# Binding a mixed surface on an Icd-like protein

How does one small protein complement both charged and oily side chains? That is the problem posed by this site on the host cell division inhibitor Icd-like protein from Enterobacterales, where an arginine-rich helix lies beside strands bearing aliphatic and aromatic residues. The binder is a helical miniprotein of 81 residues.

Target sequence: MATIPTQNPQFIWIIAAVRRDCPTIKPVLHHVAAETERDARRSLVRDHVCFFAGRISVQGVRHD

Starting binder: SPADLEAELDENERIKPEIVLRASAALKESGSVEAAKEKAREYRRGASSDQGKAMAQTLINMEPDRLRVSLETYERMMRNQ

Predicted starting complex, target first:
């Protein structure tokens, strides 16, 4: 069994974000490693309005 | 300020379900992403906050396939929480 990573984030969050002062443009997708969606949005929310667009497990997708 | 940032995060979390549930229902009923976008336009017209308007606009402007995946993924995550 492979060693499990020790970093805090278990997910890569995909956040669609638009600038507050120009919300009529196409949103940009940001990939942010974070423990929670809120933490991922924290880095963007200063200048952007954010919308959840996806989540990727850092460990990858397990075969089932 | 840090307090203002936390308030923005809280407001984002409160608004998102309101828009997403309406858009998701429209998608399920019609199979049409454009119907989901129309619900976002309707929400935008009634929204009183800048963040609500901007979030609705984000759904309107999102690529159709991305919006479909986002709405389906969000609904699934909310059911599992």
């Amino acid at each position: 069994m492979a060693t499990i990573p020790t970093q805090n984030p278990q997910f890569i969050w995909i956040i669609a974000a638009v600038r507050r002062d120009c919300p009529t443009i196409k949103p940009v997708l940001h990939h942010v490693a974070a423990e929670t969606e809120r933490d991922a949005r924290r880095s963007l929310v200063r200048d952007h309005v954010c919308f959840f667009a996806g989540r990727i497990s850092v460990q990858g997708v397990r075969h089932d | 300020s840090p307090a203002d940032l936390e308030a923005e995060l809280d407001e984002n979390e409160r608004i998102k379900p309101e828009i997403v549930l309406r858009a998701s229902a429209a998608l399920k009923e019609s199979g049409s992403v454009e119907a989901a976008k129309e619900k976002a336009r309707e929400y935008r017209r009634g929204a009183s906050s800048d963040q609500g308007k901007a979030m609705a606009q984000t759904l309107i402007n999102m690529e159709p396939d991305r919006l479909r995946v986002s709405l389906e993924t969000y609904e699934r995550m909310m059911r599992n929480q």

All structures and binding effects described here are computed by a predictive model, and none is measured in a laboratory. Each design is made from, and compared with, the current lead, which at first is the starting binder. Edits always refer to binder residues.

## 1. Glu13Phe+Val20Ile

What happens when helix 1 becomes more hydrophobic through Glu13Phe+Val20Ile? Predicted binding is reduced, and the starting binder remains the current lead. Glu13 had formed salt bridges with target Arg38 and Arg41, while Val20 rested on target Phe51. The edited binder cannot be placed reliably, so there are no new contacts to show which edit is responsible.

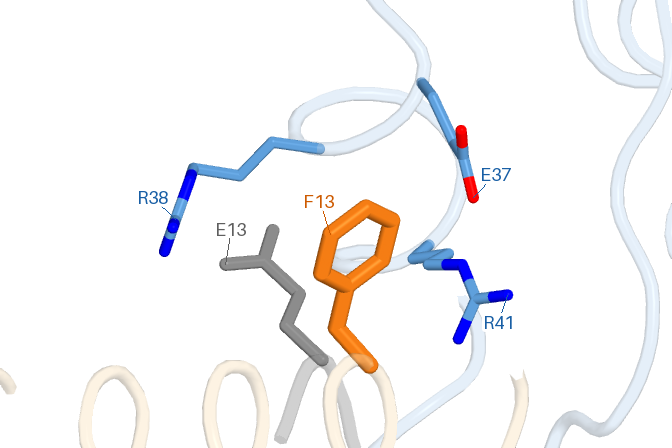
Glu13Phe beside target Glu37, Arg38 and Arg41, with the old side chain gray, the new one orange and target residues blue. Dashes in these pictures mark polar contacts in a single prediction; the discussion ignores those that don't recur across predictions.

## 2. Glu6Asn+Asn61His

How does the binder respond to Glu6Asn+Asn61His, in helices 1 and 3? Predicted binding is essentially unchanged, and neither edit is kept. Position 6 trades salt bridges with target Arg38 and Arg42 for a hydrogen bond to Arg42. His61 only grazes the target, losing asparagine's hydrogen bond to the Thr24 backbone. New packing elsewhere, on target Phe51 and Ala53, may compensate.

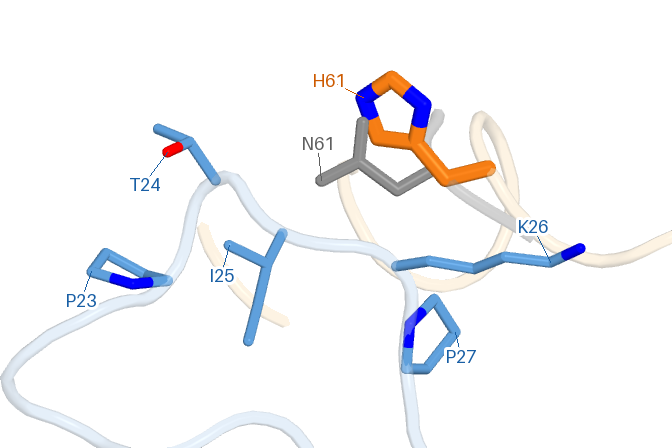
Asn61His beside the target loop from Pro23 to Pro27.

## 3. Glu8Tyr

What does an aromatic ring do in helix 1 with Glu8Tyr? It leaves predicted binding about the same and is not adopted. A salt bridge to target Arg20 gives way to packing on that arginine and target Val45, plausibly an even exchange.

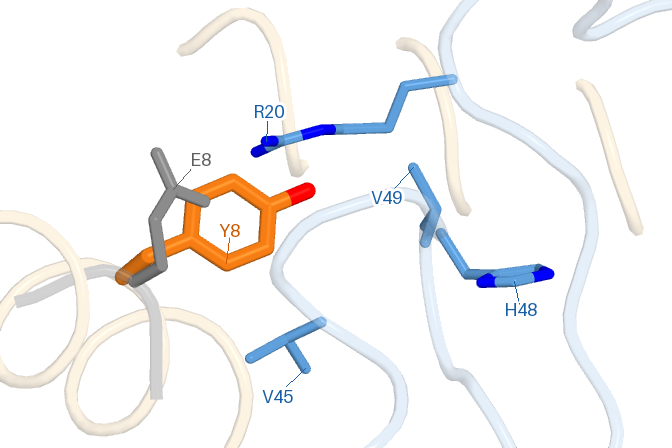
Glu8Tyr with target Arg20, Val45, His48 and Val49.

## 4. Thr58Ile

What follows when Thr58Ile replaces a hydroxyl with an ethyl group in helix 3? The edit is predicted to strengthen binding greatly, and this design becomes the current lead. Threonine packed against target Pro27, whereas isoleucine also reaches target Val18, Val49, Cys50 and Phe51. The larger, nonpolar side chain probably fills this hydrophobic patch without the cost of burying a hydroxyl.

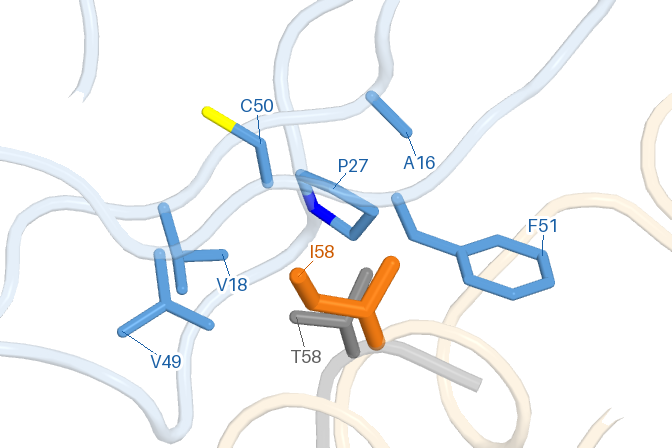
Thr58Ile among target Ala16, Val18, Pro27, Val49, Cys50 and Phe51.

## 5. Ile58Ser

How does the same position respond to Ile58Ser? Predicted binding is sharply reduced, so Ile58 stays. Of isoleucine's target partners, serine retains only Val18, and binder Asn61 loses its hydrogen bond to target Thr24. The comparison of serine, threonine and isoleucine suggests that this position needs nonpolar bulk.

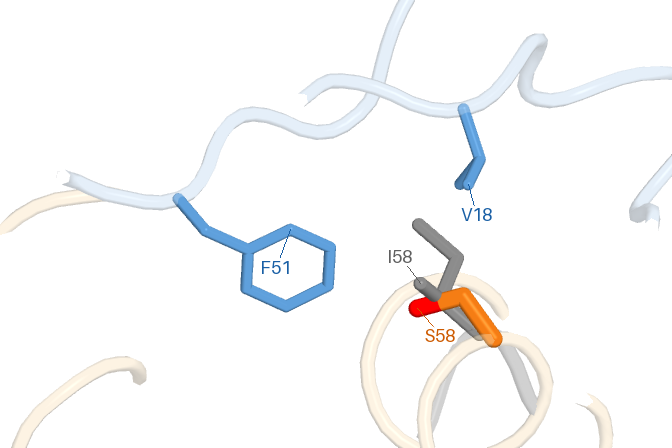
Ile58Ser near target Val18 and Phe51, with the old binder laid onto the new pose.

## 6. Leu59His+Glu63Asp

What comes of Leu59His+Glu63Asp, in helix 3 and the following loop? The pair is predicted to weaken binding and is dropped. His59 still meets target Phe51, but is more polar than leucine. The shorter Asp63 only brushes target Lys26, with which glutamate had packed and formed a salt bridge. Either change could account for the loss.

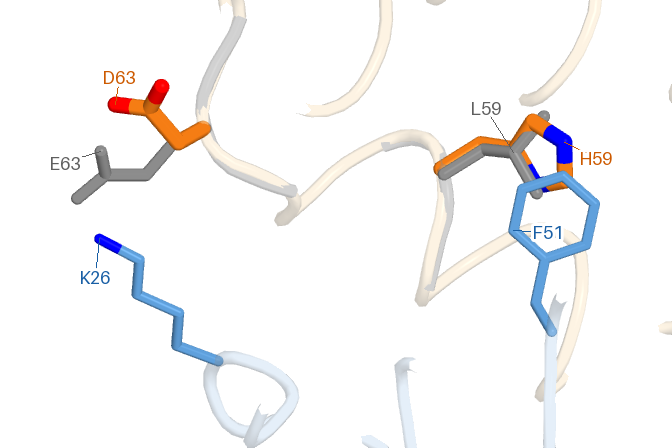
Leu59His+Glu63Asp with target Lys26 and Phe51.

## 7. Leu5Phe+Glu6Gln

How does Leu5Phe+Glu6Gln fare near the start of helix 1? Predicted binding is reduced, and the current lead stands. Phe5 lies against target Val45 and Arg46, as leucine did, while neutral Gln6 gives up the salt bridges to target Arg38 and Arg42. Lost charge is an incomplete explanation, since design 2 tolerates it, so the ring's fit may also matter.

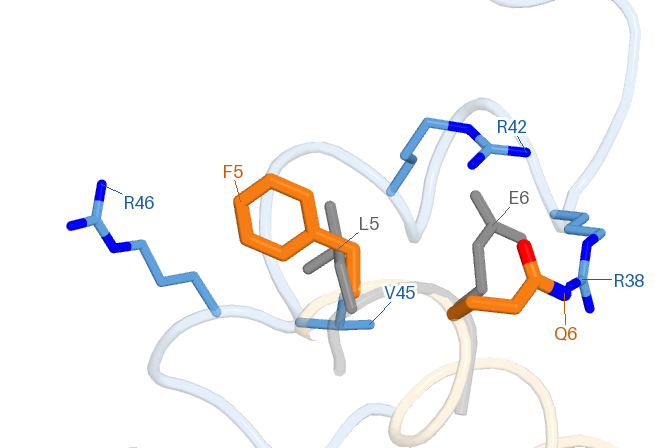
Leu5Phe+Glu6Gln facing target Arg38, Arg42, Val45 and Arg46.

## 8. Leu9Phe

What about Leu9Phe, one turn along helix 1? It is predicted to weaken binding greatly, so Leu9 is retained. Both side chains contact target Arg38, Arg41, Arg42 and Val45. With the ring present, however, binder Glu6 loses its salt bridge to target Arg42, and binder Asp10 its bridge to target Arg38. A broad, rigid ring seems to disturb the fit between the helices.

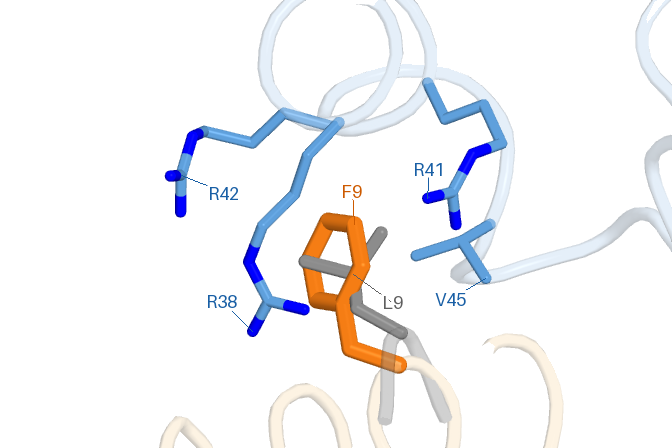
Leu9Phe among target Arg38, Arg41, Arg42 and Val45.

## 9. Lys16Gln+Tyr74Arg

What if Lys16Gln+Tyr74Arg moves a positive charge from helix 1 to helix 4? Predicted binding is improved, and both edits join Ile58 in the current lead.

Lys16 had paired with target Glu37 but sat near the like charge of target Arg41. Gln16 hydrogen bonds to the target's Glu37 and Phe52 backbone while preserving the packing on Phe51. Arg74 takes over the salt bridge and, like tyrosine, lies against target Phe52, although it too is near Arg41. The added hydrogen bonding may explain the gain, but this design cannot separate the edits.

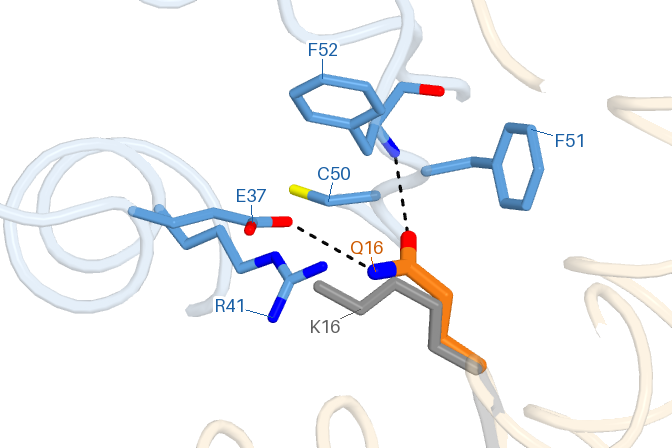
Lys16Gln with target Glu37, Arg41, Cys50, Phe51 and Phe52.

## 10. Glu63Ser+Arg74Tyr

What results from Glu63Ser+Arg74Tyr, which alters the loop and restores tyrosine in helix 4? Predicted binding is reduced, and neither edit is carried forward. Ser63 loses hold of target Lys26. Tyr74 keeps contact with target Phe52 but cannot form a salt bridge to target Glu37, which also loses its hydrogen bond from binder Gln16. Either site could contribute.

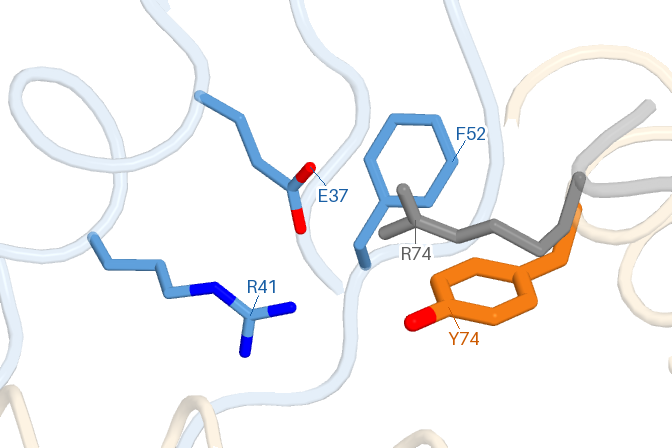
Arg74Tyr beside target Glu37, Arg41 and Phe52.

## 11. Gln51Ile

Does Gln51Ile in helix 3 make a difference? Predicted binding is about unchanged, and Gln51 stays. Glutamine packed on target Val49, which isoleucine hardly reaches, and binder Asn12 loses its hydrogen bond to target Cys50. The added hydrophobic surface apparently finds little to cover.

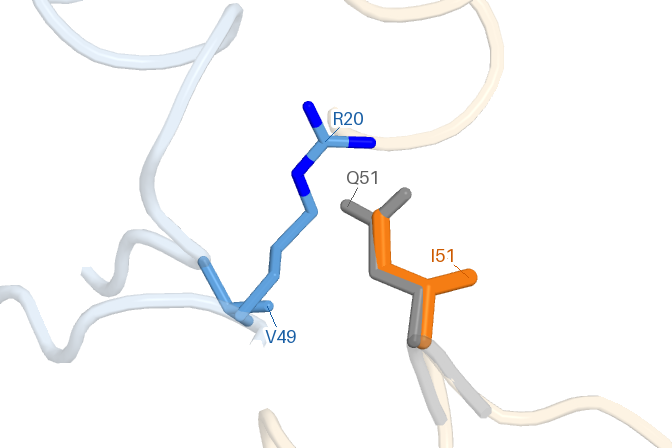
Gln51Ile near target Arg20 and Val49.

## 12. Asn12Met+Arg74Tyr

What is the effect of Asn12Met+Arg74Tyr, in helices 1 and 4? Predicted binding holds roughly level, so the current lead stands. Met12 replaces hydrogen bonds to the target's Arg41 and Cys50 backbone with packing on Val45, Val49 and Cys50. Tyr74 again forfeits the salt bridge to target Glu37. Tolerance of that loss here points toward Glu63Ser as a cause in design 10, unless methionine is compensating.

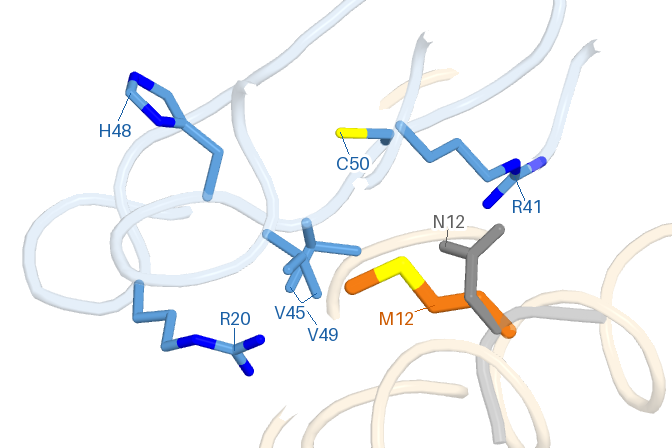
Asn12Met with target Arg20, Arg41, Val45, His48, Val49 and Cys50.

## 13. Glu8Tyr+Ser70Ile

How do the larger side chains of Glu8Tyr+Ser70Ile perform in helices 1 and 4? They leave predicted binding much as it was and are not kept. Tyr8 hydrogen bonds and packs with target Arg20 in place of a salt bridge. Ile70 covers target Phe52 and Ala53 but lacks serine's hydrogen bond to the Phe52 backbone, and binder Arg66 loses its bond to Ala53. Gains and losses appear to cancel.

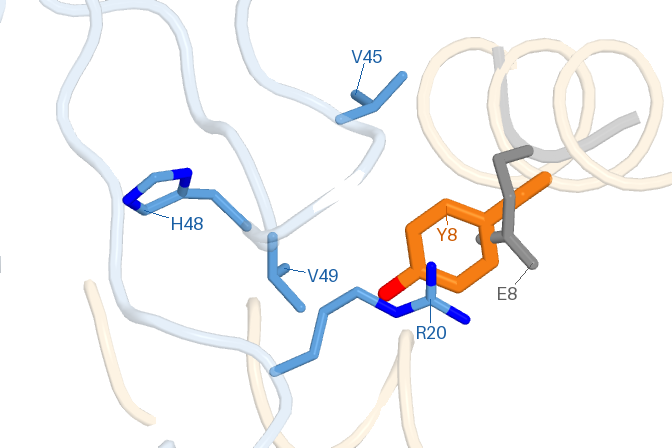
Glu8Tyr beside target Arg20, Val45, His48 and Val49.

## 14. Glu6Asp+Glu8Asn

What happens when Glu6Asp+Glu8Asn shortens two side chains in helix 1? Predicted binding is effectively unchanged, and both glutamates stay. Asp6 preserves the salt bridges to target Arg38 and Arg42. Asn8 loses the bridge to target Arg20 but packs against it and target Val45. As with tyrosine, charge at position 8 seems dispensable.

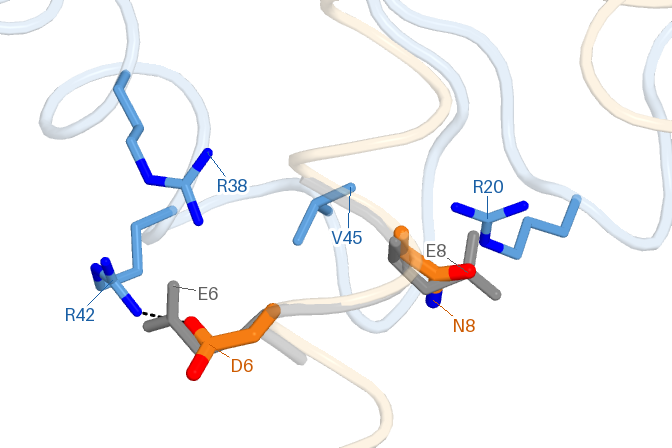
Glu6Asp+Glu8Asn with target Arg20, Arg38, Arg42 and Val45.

## 15. Asn12Met

What does Asn12Met do by itself in helix 1? Predicted binding stays about the same, and Asn12 is retained. Methionine again exchanges hydrogen bonds for packing on target Val45, Val49 and Cys50. Since Met12 performs similarly with Arg74 or Tyr74, Gln16 may be the more useful edit in design 9, though it is not tested alone.

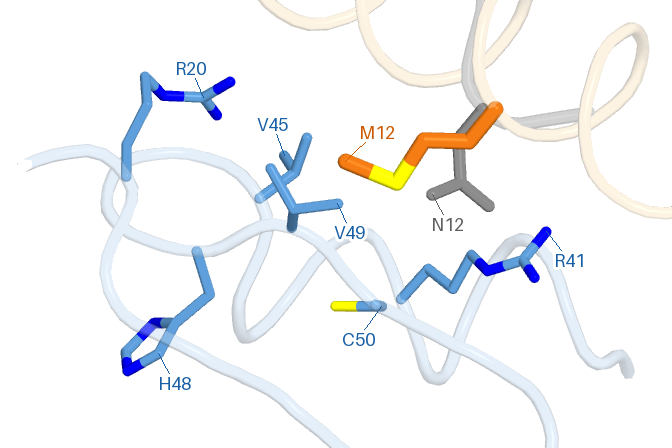
Asn12Met among target Arg20, Arg41, Val45, His48, Val49 and Cys50.

## 16. Leu9Arg+Glu13Ser

What follows when Leu9Arg+Glu13Ser makes helix 1 less negative? Predicted binding is roughly unchanged, and the edits are not adopted. Leucine's packing on the target helix and glutamate's bridge to target Arg38 disappear, and neither replacement makes a lasting contact. Binder Glu6 also loses its salt bridges.

New bridges, from binder Glu8 to target Arg41 and binder Glu11 to target Arg20, may compensate, and flexible arginine may move aside where phenylalanine cannot. Still, the contacts do not fully explain the result.

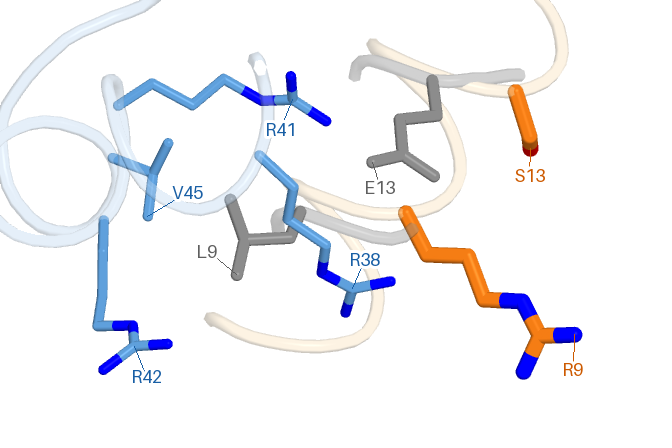
Leu9Arg+Glu13Ser with target Arg38, Arg41, Arg42 and Val45.

## 17. Asp10Pro+Asn61Asp

How does Asp10Pro+Asn61Asp fare in helices 1 and 3? Predicted binding is greatly reduced, and the pair is discarded. Asp10's salt bridge to target Arg38 and Asn61's hydrogen bond to target Thr24 vanish without replacement, and binder Leu5 and Glu6 lose contacts too. Proline may distort the helix, while aspartate lacks a side-chain donor for a backbone carbonyl. Their separate effects are unknown.

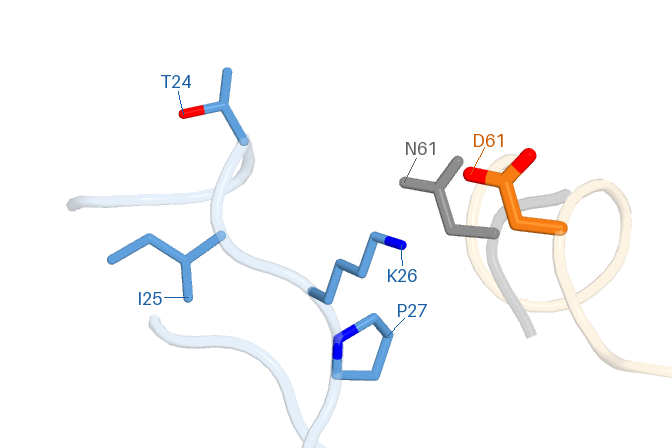
Asn61Asp beside target Thr24, Ile25, Lys26 and Pro27.

## 18. Ala54Ile

What does Ala54Ile change in helix 3? Predicted binding is about unchanged, so Ala54 stays. Isoleucine keeps alanine's contact with target Val49 and extends to target Arg20 and Pro23. These loop residues may be too exposed for the extra packing to count for much.

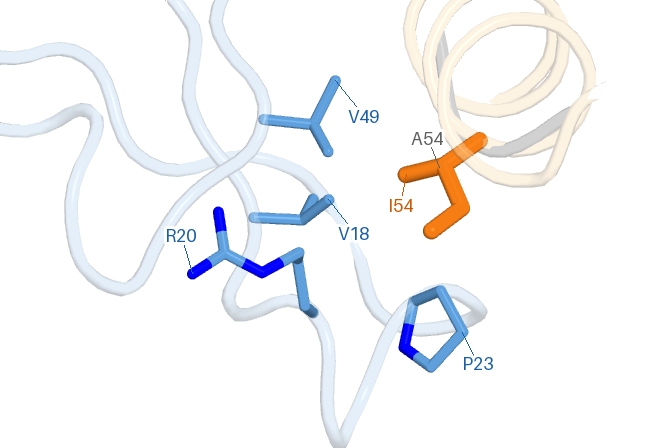
Ala54Ile with target Val18, Arg20, Pro23 and Val49.

## 19. Glu63Ile+Ser70Tyr

What comes of Glu63Ile+Ser70Tyr, in the loop and helix 4? The pair is predicted to weaken binding greatly and is not kept. Ile63 gives up the packing and salt bridge with target Lys26. Tyr70 retains a hydrogen bond to the target's Phe52 backbone and spreads over Phe51, Phe52 and Ala53, yet binder Gln16 loses its bond to target Glu37 and binder Ile58 parts from target Cys50. Both lost charge pairing and crowding by the ring are plausible causes.

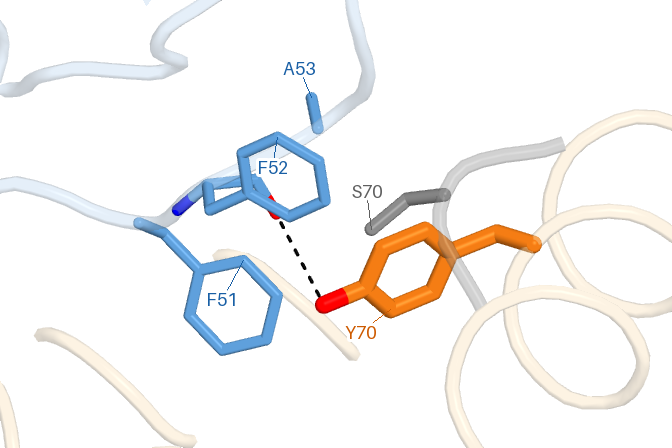
Ser70Tyr against target Phe51, Phe52 and Ala53.

## What this target wants from a binder

Design 9 ranks best overall. It carries Lys16Gln+Thr58Ile+Tyr74Arg, its interface is modelled with confidence, and its predicted binding is greatly improved over the start.

Final binder: SPADLEAELDENERIQPEIVLRASAALKESGSVEAAKEKAREYRRGASSDQGKAMAQILINMEPDRLRVSLETRERMMRNQ

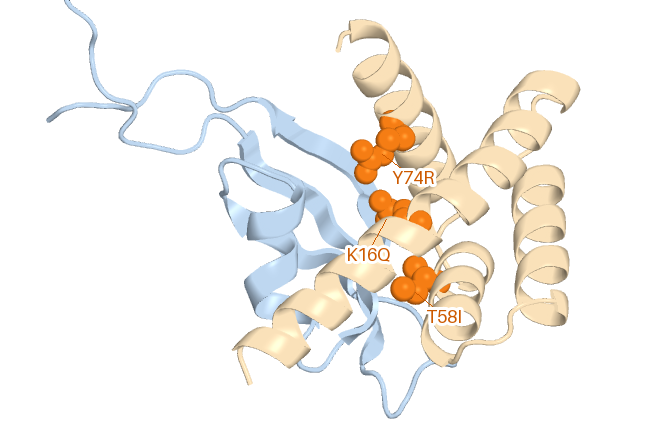
The final complex, with the target pale blue, the binder pale orange and the side chains that differ from the start as orange spheres.

The predictions most clearly favor nonpolar bulk at binder position 58, where isoleucine meets target Val18, Pro27, Val49, Cys50 and Phe51. Binder Val20, Met55, Leu59 and Met62 surround target Phe51, while binder Thr73, Arg74 and Met77 cover target Phe52, though none of these is tested alone.

Around this core, the predictions favor polar partners. Binder Gln16 and Arg74 together suit target Glu37. Glutamate at binder position 63 appears worth keeping for target Lys26, since every design replacing it ranks lower, although each carries a second edit. Against the target's arginine-rich helix, the best design places Leu9 among Glu6, Asp10 and Glu13, but some of those contacts can be traded away.

The predictions disfavor serine or threonine at binder position 58 and phenylalanine at 9. With less certainty, because the edits come in pairs, they also argue against proline at 10, histidine at 59 and aromatic rings at 5, 13 or 70. Larger or more hydrophobic side chains at 8, 12, 51 and 54 bring no clear predicted gain, so added hydrophobic surface seems most useful where it fits the target's nonpolar patch.